Scientist: How does a binder grip a site where exposed hydrophobic side chains lie among glycine-rich loops and aspartates? The target is a DUF1579 domain-containing protein from the Terrabacteria group.

Target: MIGASAGALGIGAAALSPMTALAADSAGVVGTWDVQITDLSTPGGPATFEGVTTFAPGGVVVSMDSNGPSTGIGSWAKKPGHAFVGRFIQFGFDPQGTSKVVVSVSGKMSEEDSIAGTFTYKVYDLKGHVIFGDGNGTFTGKRFSAA

Starting 77-residue minibinder: MKKKEGDNLLFYSLLRGVDLTNEEQKILRELIQYLNEMDDVPREEAERISREFLREKGVSEKVIEIMVDIVLRWYFD

Folding the sequences together gives this model.
Amino acid sequence: MIGASAGALGIGAAALSPMTALAADSAGVVGTWDVQITDLSTPGGPATFEGVTTFAPGGVVVSMDSNGPSTGIGSWAKKPGHAFVGRFIQFGFDPQGTSKVVVSVSGKMSEEDSIAGTFTYKVYDLKGHVIFGDGNGTFTGKRFSAA
Amino acid sequence: MKKKEGDNLLFYSLLRGVDLTNEEQKILRELIQYLNEMDDVPREEAERISREFLREKGVSEKVIEIMVDIVLRWYFD
Repeated sequence: MIGASAGALGIGAAALSPMTALAADSAGVVGTWDVQITDLSTPGGPATFEGVTTFAPGGVVVSMDSNGPSTGIGSWAKKPGHAFVGRFIQFGFDPQGTSKVVVSVSGKMSEEDSIAGTFTYKVYDLKGHVIFGDGNGTFTGKRFSAA
Repeated sequence: MKKKEGDNLLFYSLLRGVDLTNEEQKILRELIQYLNEMDDVPREEAERISREFLREKGVSEKVIEIMVDIVLRWYFD
């Protein structure tokens, strides 16, 4: 009898699941991060808010923040020394129309469980005119694990 | 003078169709930071303070009119 990969079925290996092993082996920037964000360019002075950022294999980044624009989607890349860069697009919706926000991030990971860095952003109307050109801030984050 | 903190979408809506350079937008943010540290004042006093600030920064009179309009809408509208 040629057994399929029945070992996974026959062992009841929920306690030693591949997801747990993969999580333990998920070194590096790949993963999901619970971030604290400080926008240093807000009109009333620095503002802080929370975000969630996932750096996926294959160079995809997804980022949400508690302060209003849509989920950002974009690209990221590793850099030497556990550093990383990324760029993503968010859309903002207000009574006078939609804006496009392009965010660039630069940061680094430490202790495999923490990130910190800086970001800049520009805000455009949908015709490509710059509405606000000097967005900037900082972030710190902690790894947000499945377990 | 307090406006809702972190309301960047409202701020961006006030900049739509307004042709300010990056440097001019920086000066506008500095003015808003300055006003936020003040006690609430009437609209006319906020206008006077804003014009003085902008003149001291060397902003042209044409751009001062634009920035003052944005500031008054930000705080009072």

Colleague: It must cover nonpolar surface while satisfying polar groups that lose their water. All structures and binding effects here are computed, not measured.

Scientist: Binder R29, in helix 2, rests against target F132. Give me a call on R29Y: keep, cut, or indifferent?

Colleague: Cut; predicted binding worsens. No reliable pose emerges, so I can only suspect that a rigid ring fits poorly here.

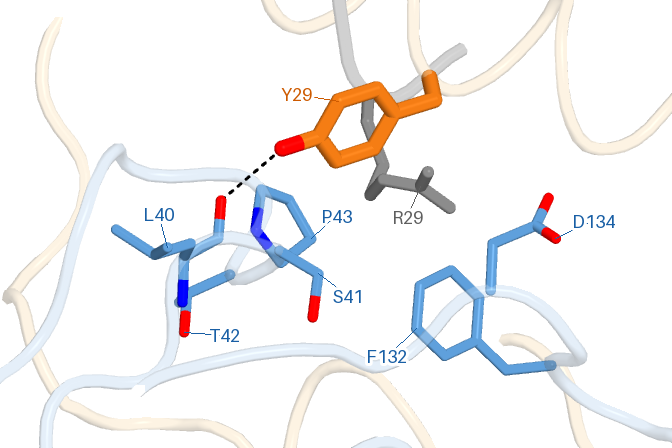
R29Y near target P43 and F132, with the old side chain gray, the new orange and target residues blue. In every panel, a dashed line is a polar contact in that particular model; the description keeps to bonds found in a majority of the models.

Scientist: In helix 1, L9 touches target G92, F11 target P43, and L15 target I131 and F132. Y12 hydrogen-bonds to target Y121 and meets V123 and F132. Is it correct that L9K+F11L+Y12I+L15F outperforms the working design?

Colleague: Incorrect; it is predicted to underperform, with no dependable placement. Reshaping so much of one face may spoil its fit.

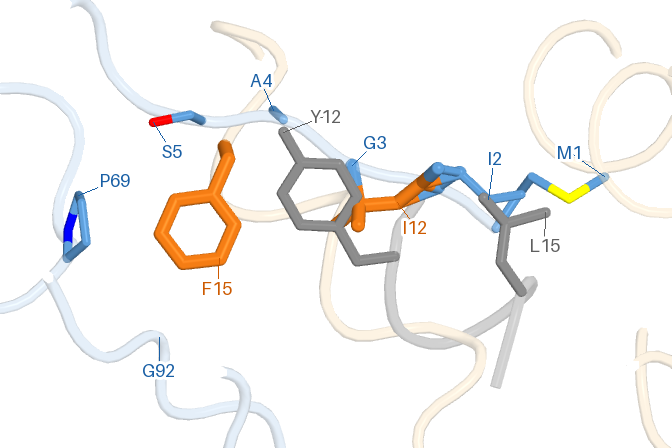
Y12I and L15F, with target M1, I2, P69 and G92.

Scientist: Loop residue E5 has no steady contact, while R16 forms a salt bridge with target D94 and bonds to the G97 and T98 backbone. Does E5L+Y12R+R16E improve or worsen binding?

Colleague: It worsens predicted binding and leaves the pose uncertain. Glutamate could repel target D94, but the ring at binder position 12 goes too.

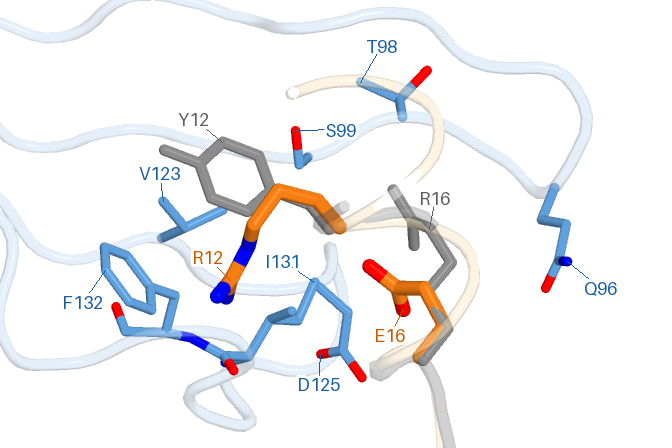
R16E and Y12R laid onto the earlier pose, near target T98, V123 and F132.

Scientist: Back to L9, against target G92. Does L9Y represent an improvement?

Colleague: Yes, a large predicted one, and it becomes the working design. Y9 reaches target P69, D94 and V101 as well as G92, so the ring probably covers surface that leucine leaves open.

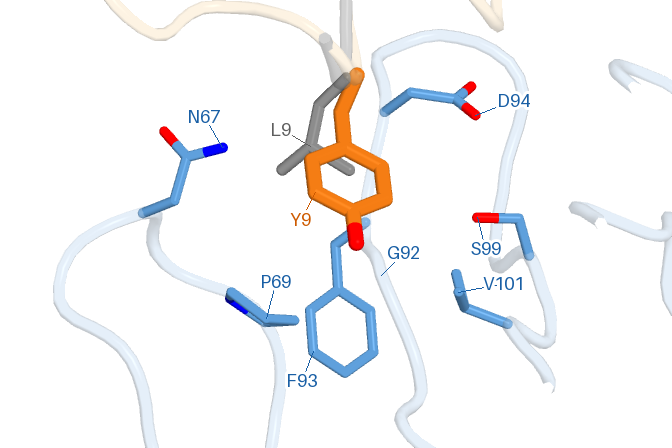
L9Y among target P69, G92, D94 and V101.

Scientist: Binder M67, in helix 4, has no lasting target contact. Does M67S show enhanced affinity?

Colleague: No, predicted affinity is comparable, presumably because serine is also off the interface. M67 stays.

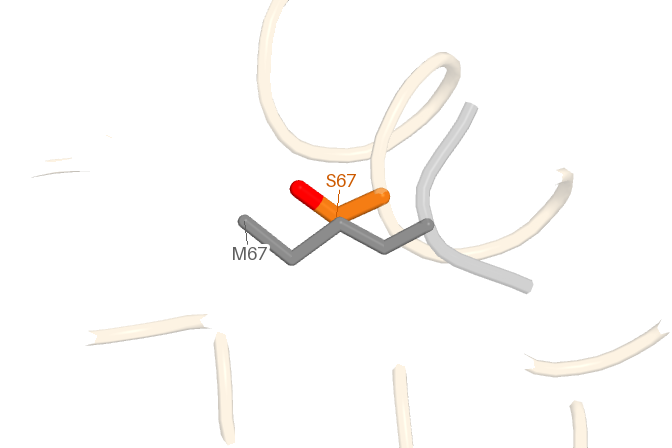
M67S, with no target residue close enough to draw.

Scientist: Loop residue G6 grazes target N67, R16 pairs with target D94, and R29 now bonds to the target S41 backbone beside P43 and F132. Up, down, or flat for G6Y+R16Y+R29L?

Colleague: Sharply down, by prediction. Y6 meets target A47, F49 and N67, L29 keeps target P43 and F132, and Y16 lies against target G97, D125 and I131. The lost salt bridge may outweigh the additions, though no replacement is isolated.

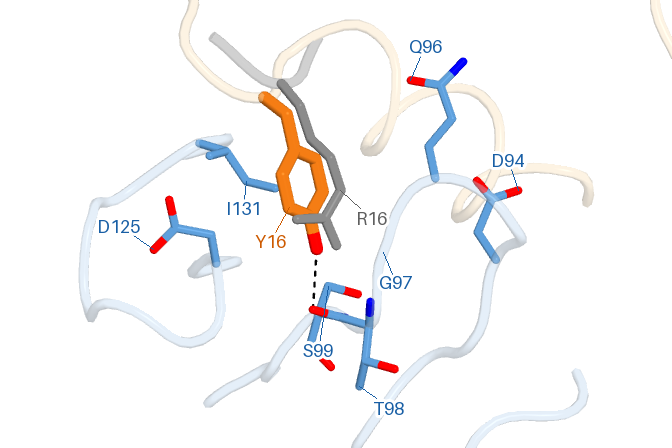
R16Y near target D94, G97, D125 and I131.

Scientist: F11 touches target P43, L15 brushes target I131 and F132, I32 meets target P43 and G44, and Q33 target G44. Keep, cut, or indifferent on F11M+L15F+I32N+Q33E?

Colleague: Cut; modelled binding is far worse, with no trustworthy pose. Weakening the hydrophobic cover on target P43 is one possible cause.

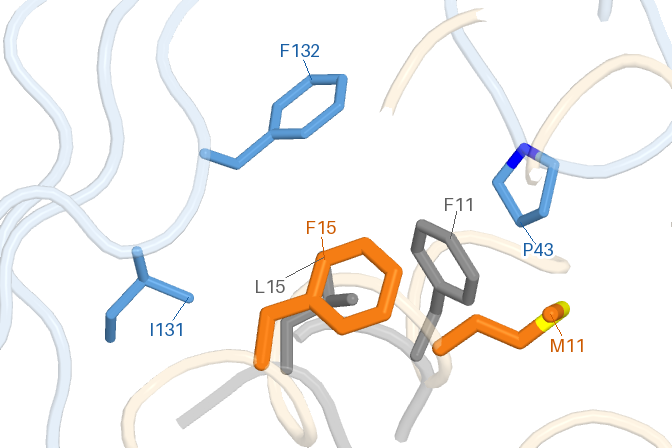
L15F and F11M laid onto the earlier pose, beside target P43, I131 and F132.

Scientist: N8 skims target D39 and its neighbours, L10 touches target P95, and N22 hydrogen-bonds to target D134. With I32 shortened too, is it correct that N8R+L10K+N22S+I32V outperforms the working design?

Colleague: Incorrect; it is expected to underperform badly. Its placement is too uncertain for contacts to explain why.

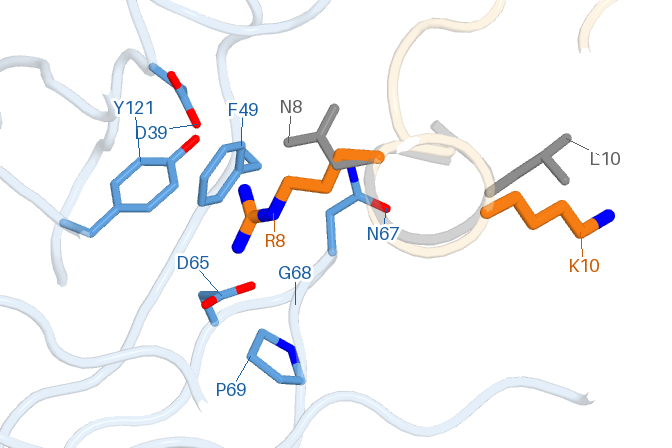
N8R and L10K, with target D39, D65 and N67.

Scientist: Y12 still bonds to target Y121, G6 grazes target N67, and R29 lies across target P43 and F132. Is G6Y+Y12W+R29L an improvement?

Colleague: Yes, a large one in the predictions, and all three carry forward. W12 contacts target V101, Y121, V123 and F132, a hydrophobic patch that plausibly suits its broad indole. Y6 hydrogen-bonds to target D39 and N67, and L29 covers target S41, P43 and F132. The earlier variant sharing G6Y+R29L fares far worse, so adding W12, keeping R16, or both seem important.

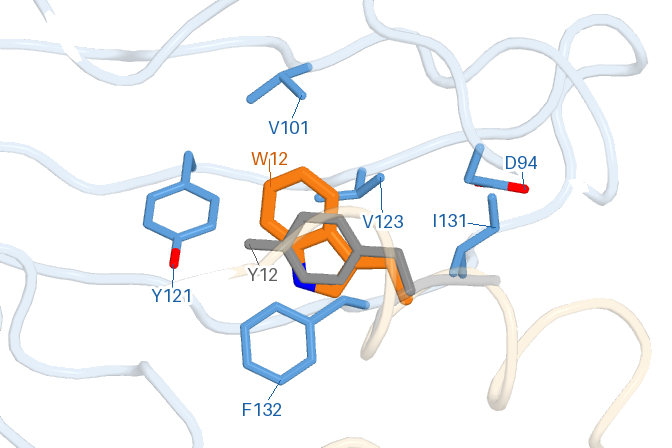
Y12W beside target V101, Y121, V123 and F132.

Scientist: Loop residues K4 and E5 lack steady partners, while Q33 now bonds to the target T42 backbone and touches G45. Does K4R+E5K+Q33N enhance affinity?

Colleague: No, computed affinity is comparable, so the working design stands. R4 and K5 remain unengaged, and N33 bonds to the backbone of target G44 and G45, apparently an even trade.

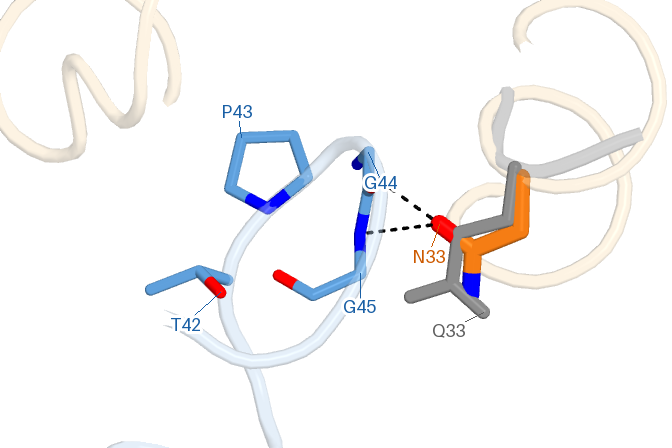
Q33N along target T42, P43, G44 and G45.

Scientist: Y6 bonds to target D39 and N67 and rests against T42, A47 and F49. Up, down, or flat for Y6H?

Colleague: Flat, as modelled, and Y6 stays. H6 retains only target A47, suggesting that tyrosine's other contacts add little.

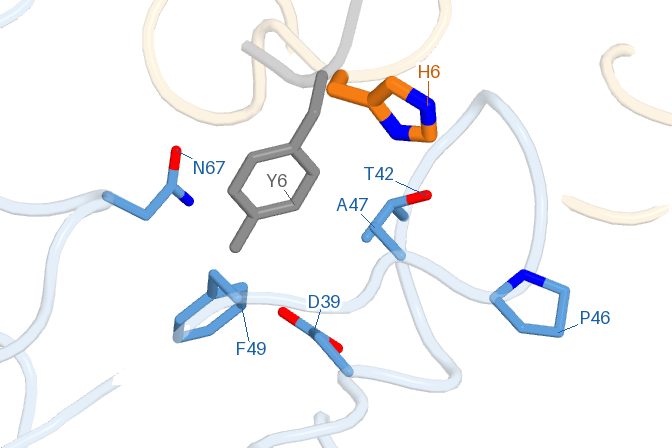
Y6H near target D39, A47, F49 and N67.

Scientist: N8 now bonds to target D39, Q25 bonds to the backbone of target I131 and G133, and I32 touches target P43. Does N8R+Q25R+I32R improve or worsen binding?

Colleague: It greatly worsens predicted binding, and no credible pose remains. Long, charged arginines may not fit where compact side chains sit.

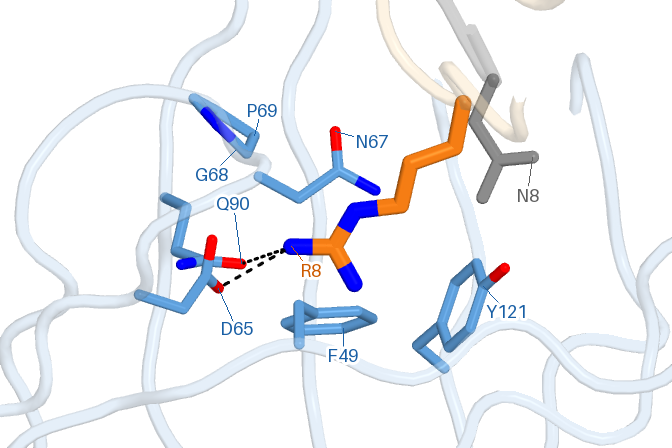
N8R, with target F49, D65 and N67.

Scientist: N36, in helix 2, bonds to the target P43 backbone, and Q33 to that of T42; K4 and E5 are free. Is K4R+E5K+Q33N+N36F an improvement?

Colleague: Yes, a predicted improvement, and it becomes the working design. F36 lies against target G44, N33 bonds to the target G44 and G45 backbone, and R4 and K5 just brush that loop. Since the other three replacements are neutral together, N36F appears to make the difference, perhaps because glycine leaves its backbone accessible to a flat ring.

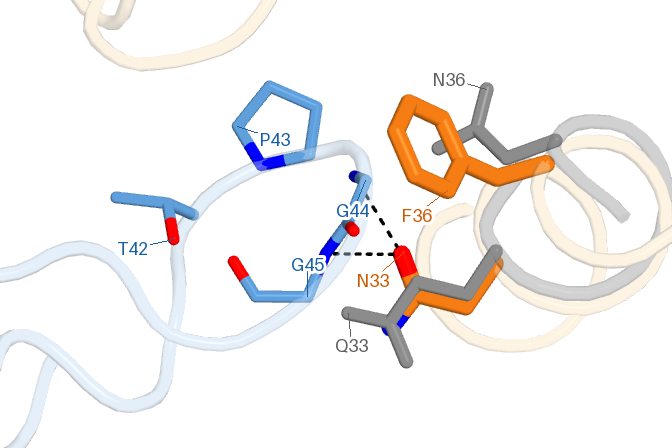
Q33N and N36F beside target P43, G44 and G45.

Scientist: N8 bonds to target D39, L15 touches target F132, and F36 target G44. Does N8R+L15Y+F36A enhance affinity?

Colleague: No, predicted affinity is much diminished, although R8 forms a salt bridge with target D65 and Y15 contacts target I131 and F132. A36 scarcely reaches target G44. Losing that ring may hurt, but the other replacements could share the blame.

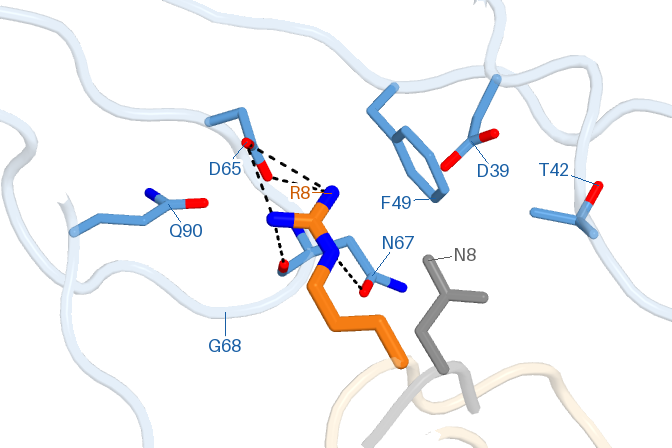
N8R near target D39, D65, N67 and Q90.

Scientist: L29 sits against target P43 and F132. Up, down, or flat for L29E?

Colleague: Far down in the prediction, with no settled pose. Burying a carboxylate there is probably costly, whereas leucine, or arginine's long stem, offers nonpolar contact.

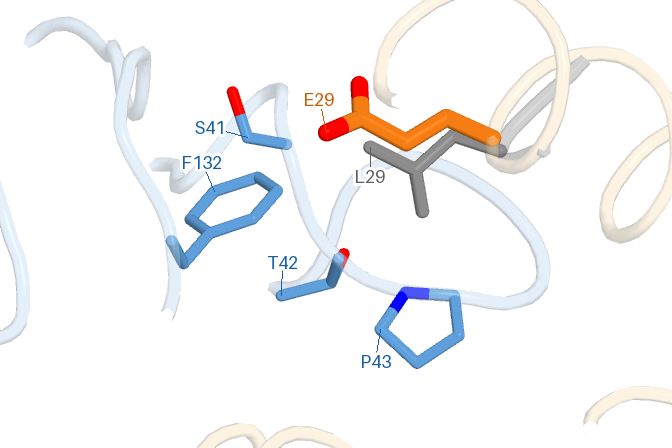
L29E laid onto the earlier pose, near target P43 and F132.

Scientist: Y9 covers target P69 and G92, S13 touches target D94 and Q96, and K26 has no steady partner. Keep, cut, or indifferent on Y9R+S13D+K26S?

Colleague: Cut; computed binding worsens. R9 touches target D94 instead, and S26 stays free. D13 bonds to the target Q96 backbone but brings its negative charge close to D94. That repulsion and the lost ring may both contribute.

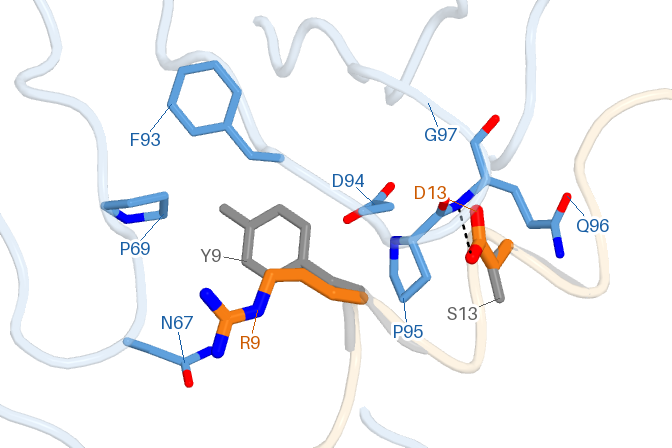
Y9R and S13D near target P69, D94 and Q96.

Scientist: Which design comes out best overall?

Colleague: The one carrying K4R+E5K+G6Y+L9Y+Y12W+R29L+Q33N+N36F. It is predicted to bind far better than the start, with a confidently modelled interface.

Final sequence: MKKRKYDNYLFWSLLRGVDLTNEEQKILLELINYLFEMDDVPREEAERISREFLREKGVSEKVIEIMVDIVLRWYFD

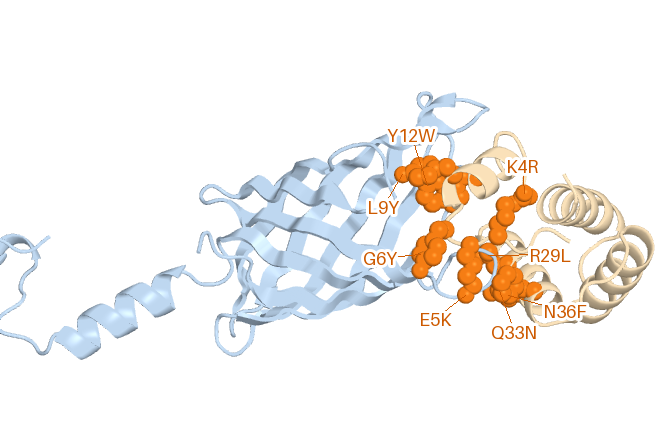
The final complex, with the target pale blue, the binder pale orange and side chains that differ from the start as orange spheres.

Scientist: What does this target want from a binder?

Colleague: The predictions favor aromatic rings at binder positions 9, 12 and 36: tyrosine over target P69 and G92, tryptophan against target V101, Y121, V123 and F132, and phenylalanine on target G44. Y9 has the cleanest evidence, while W12 is never tested alone. Binder F11, L15, L29, I32 and W74 supply nonpolar cover around target P43 and F132.

Polar contacts surround these: R16 with target D94, N8 with target D39, N22 with target D134, and Q25 and N33 with target backbone. Binder position 6 accepts tyrosine or histidine, and position 67 tolerates serine.

The predictions disfavor glutamate or tyrosine at binder position 29. Less certainly, because the replacements come in groups, they argue against acids near target D94, arginine at binder position 8, and polar side chains at binder position 32.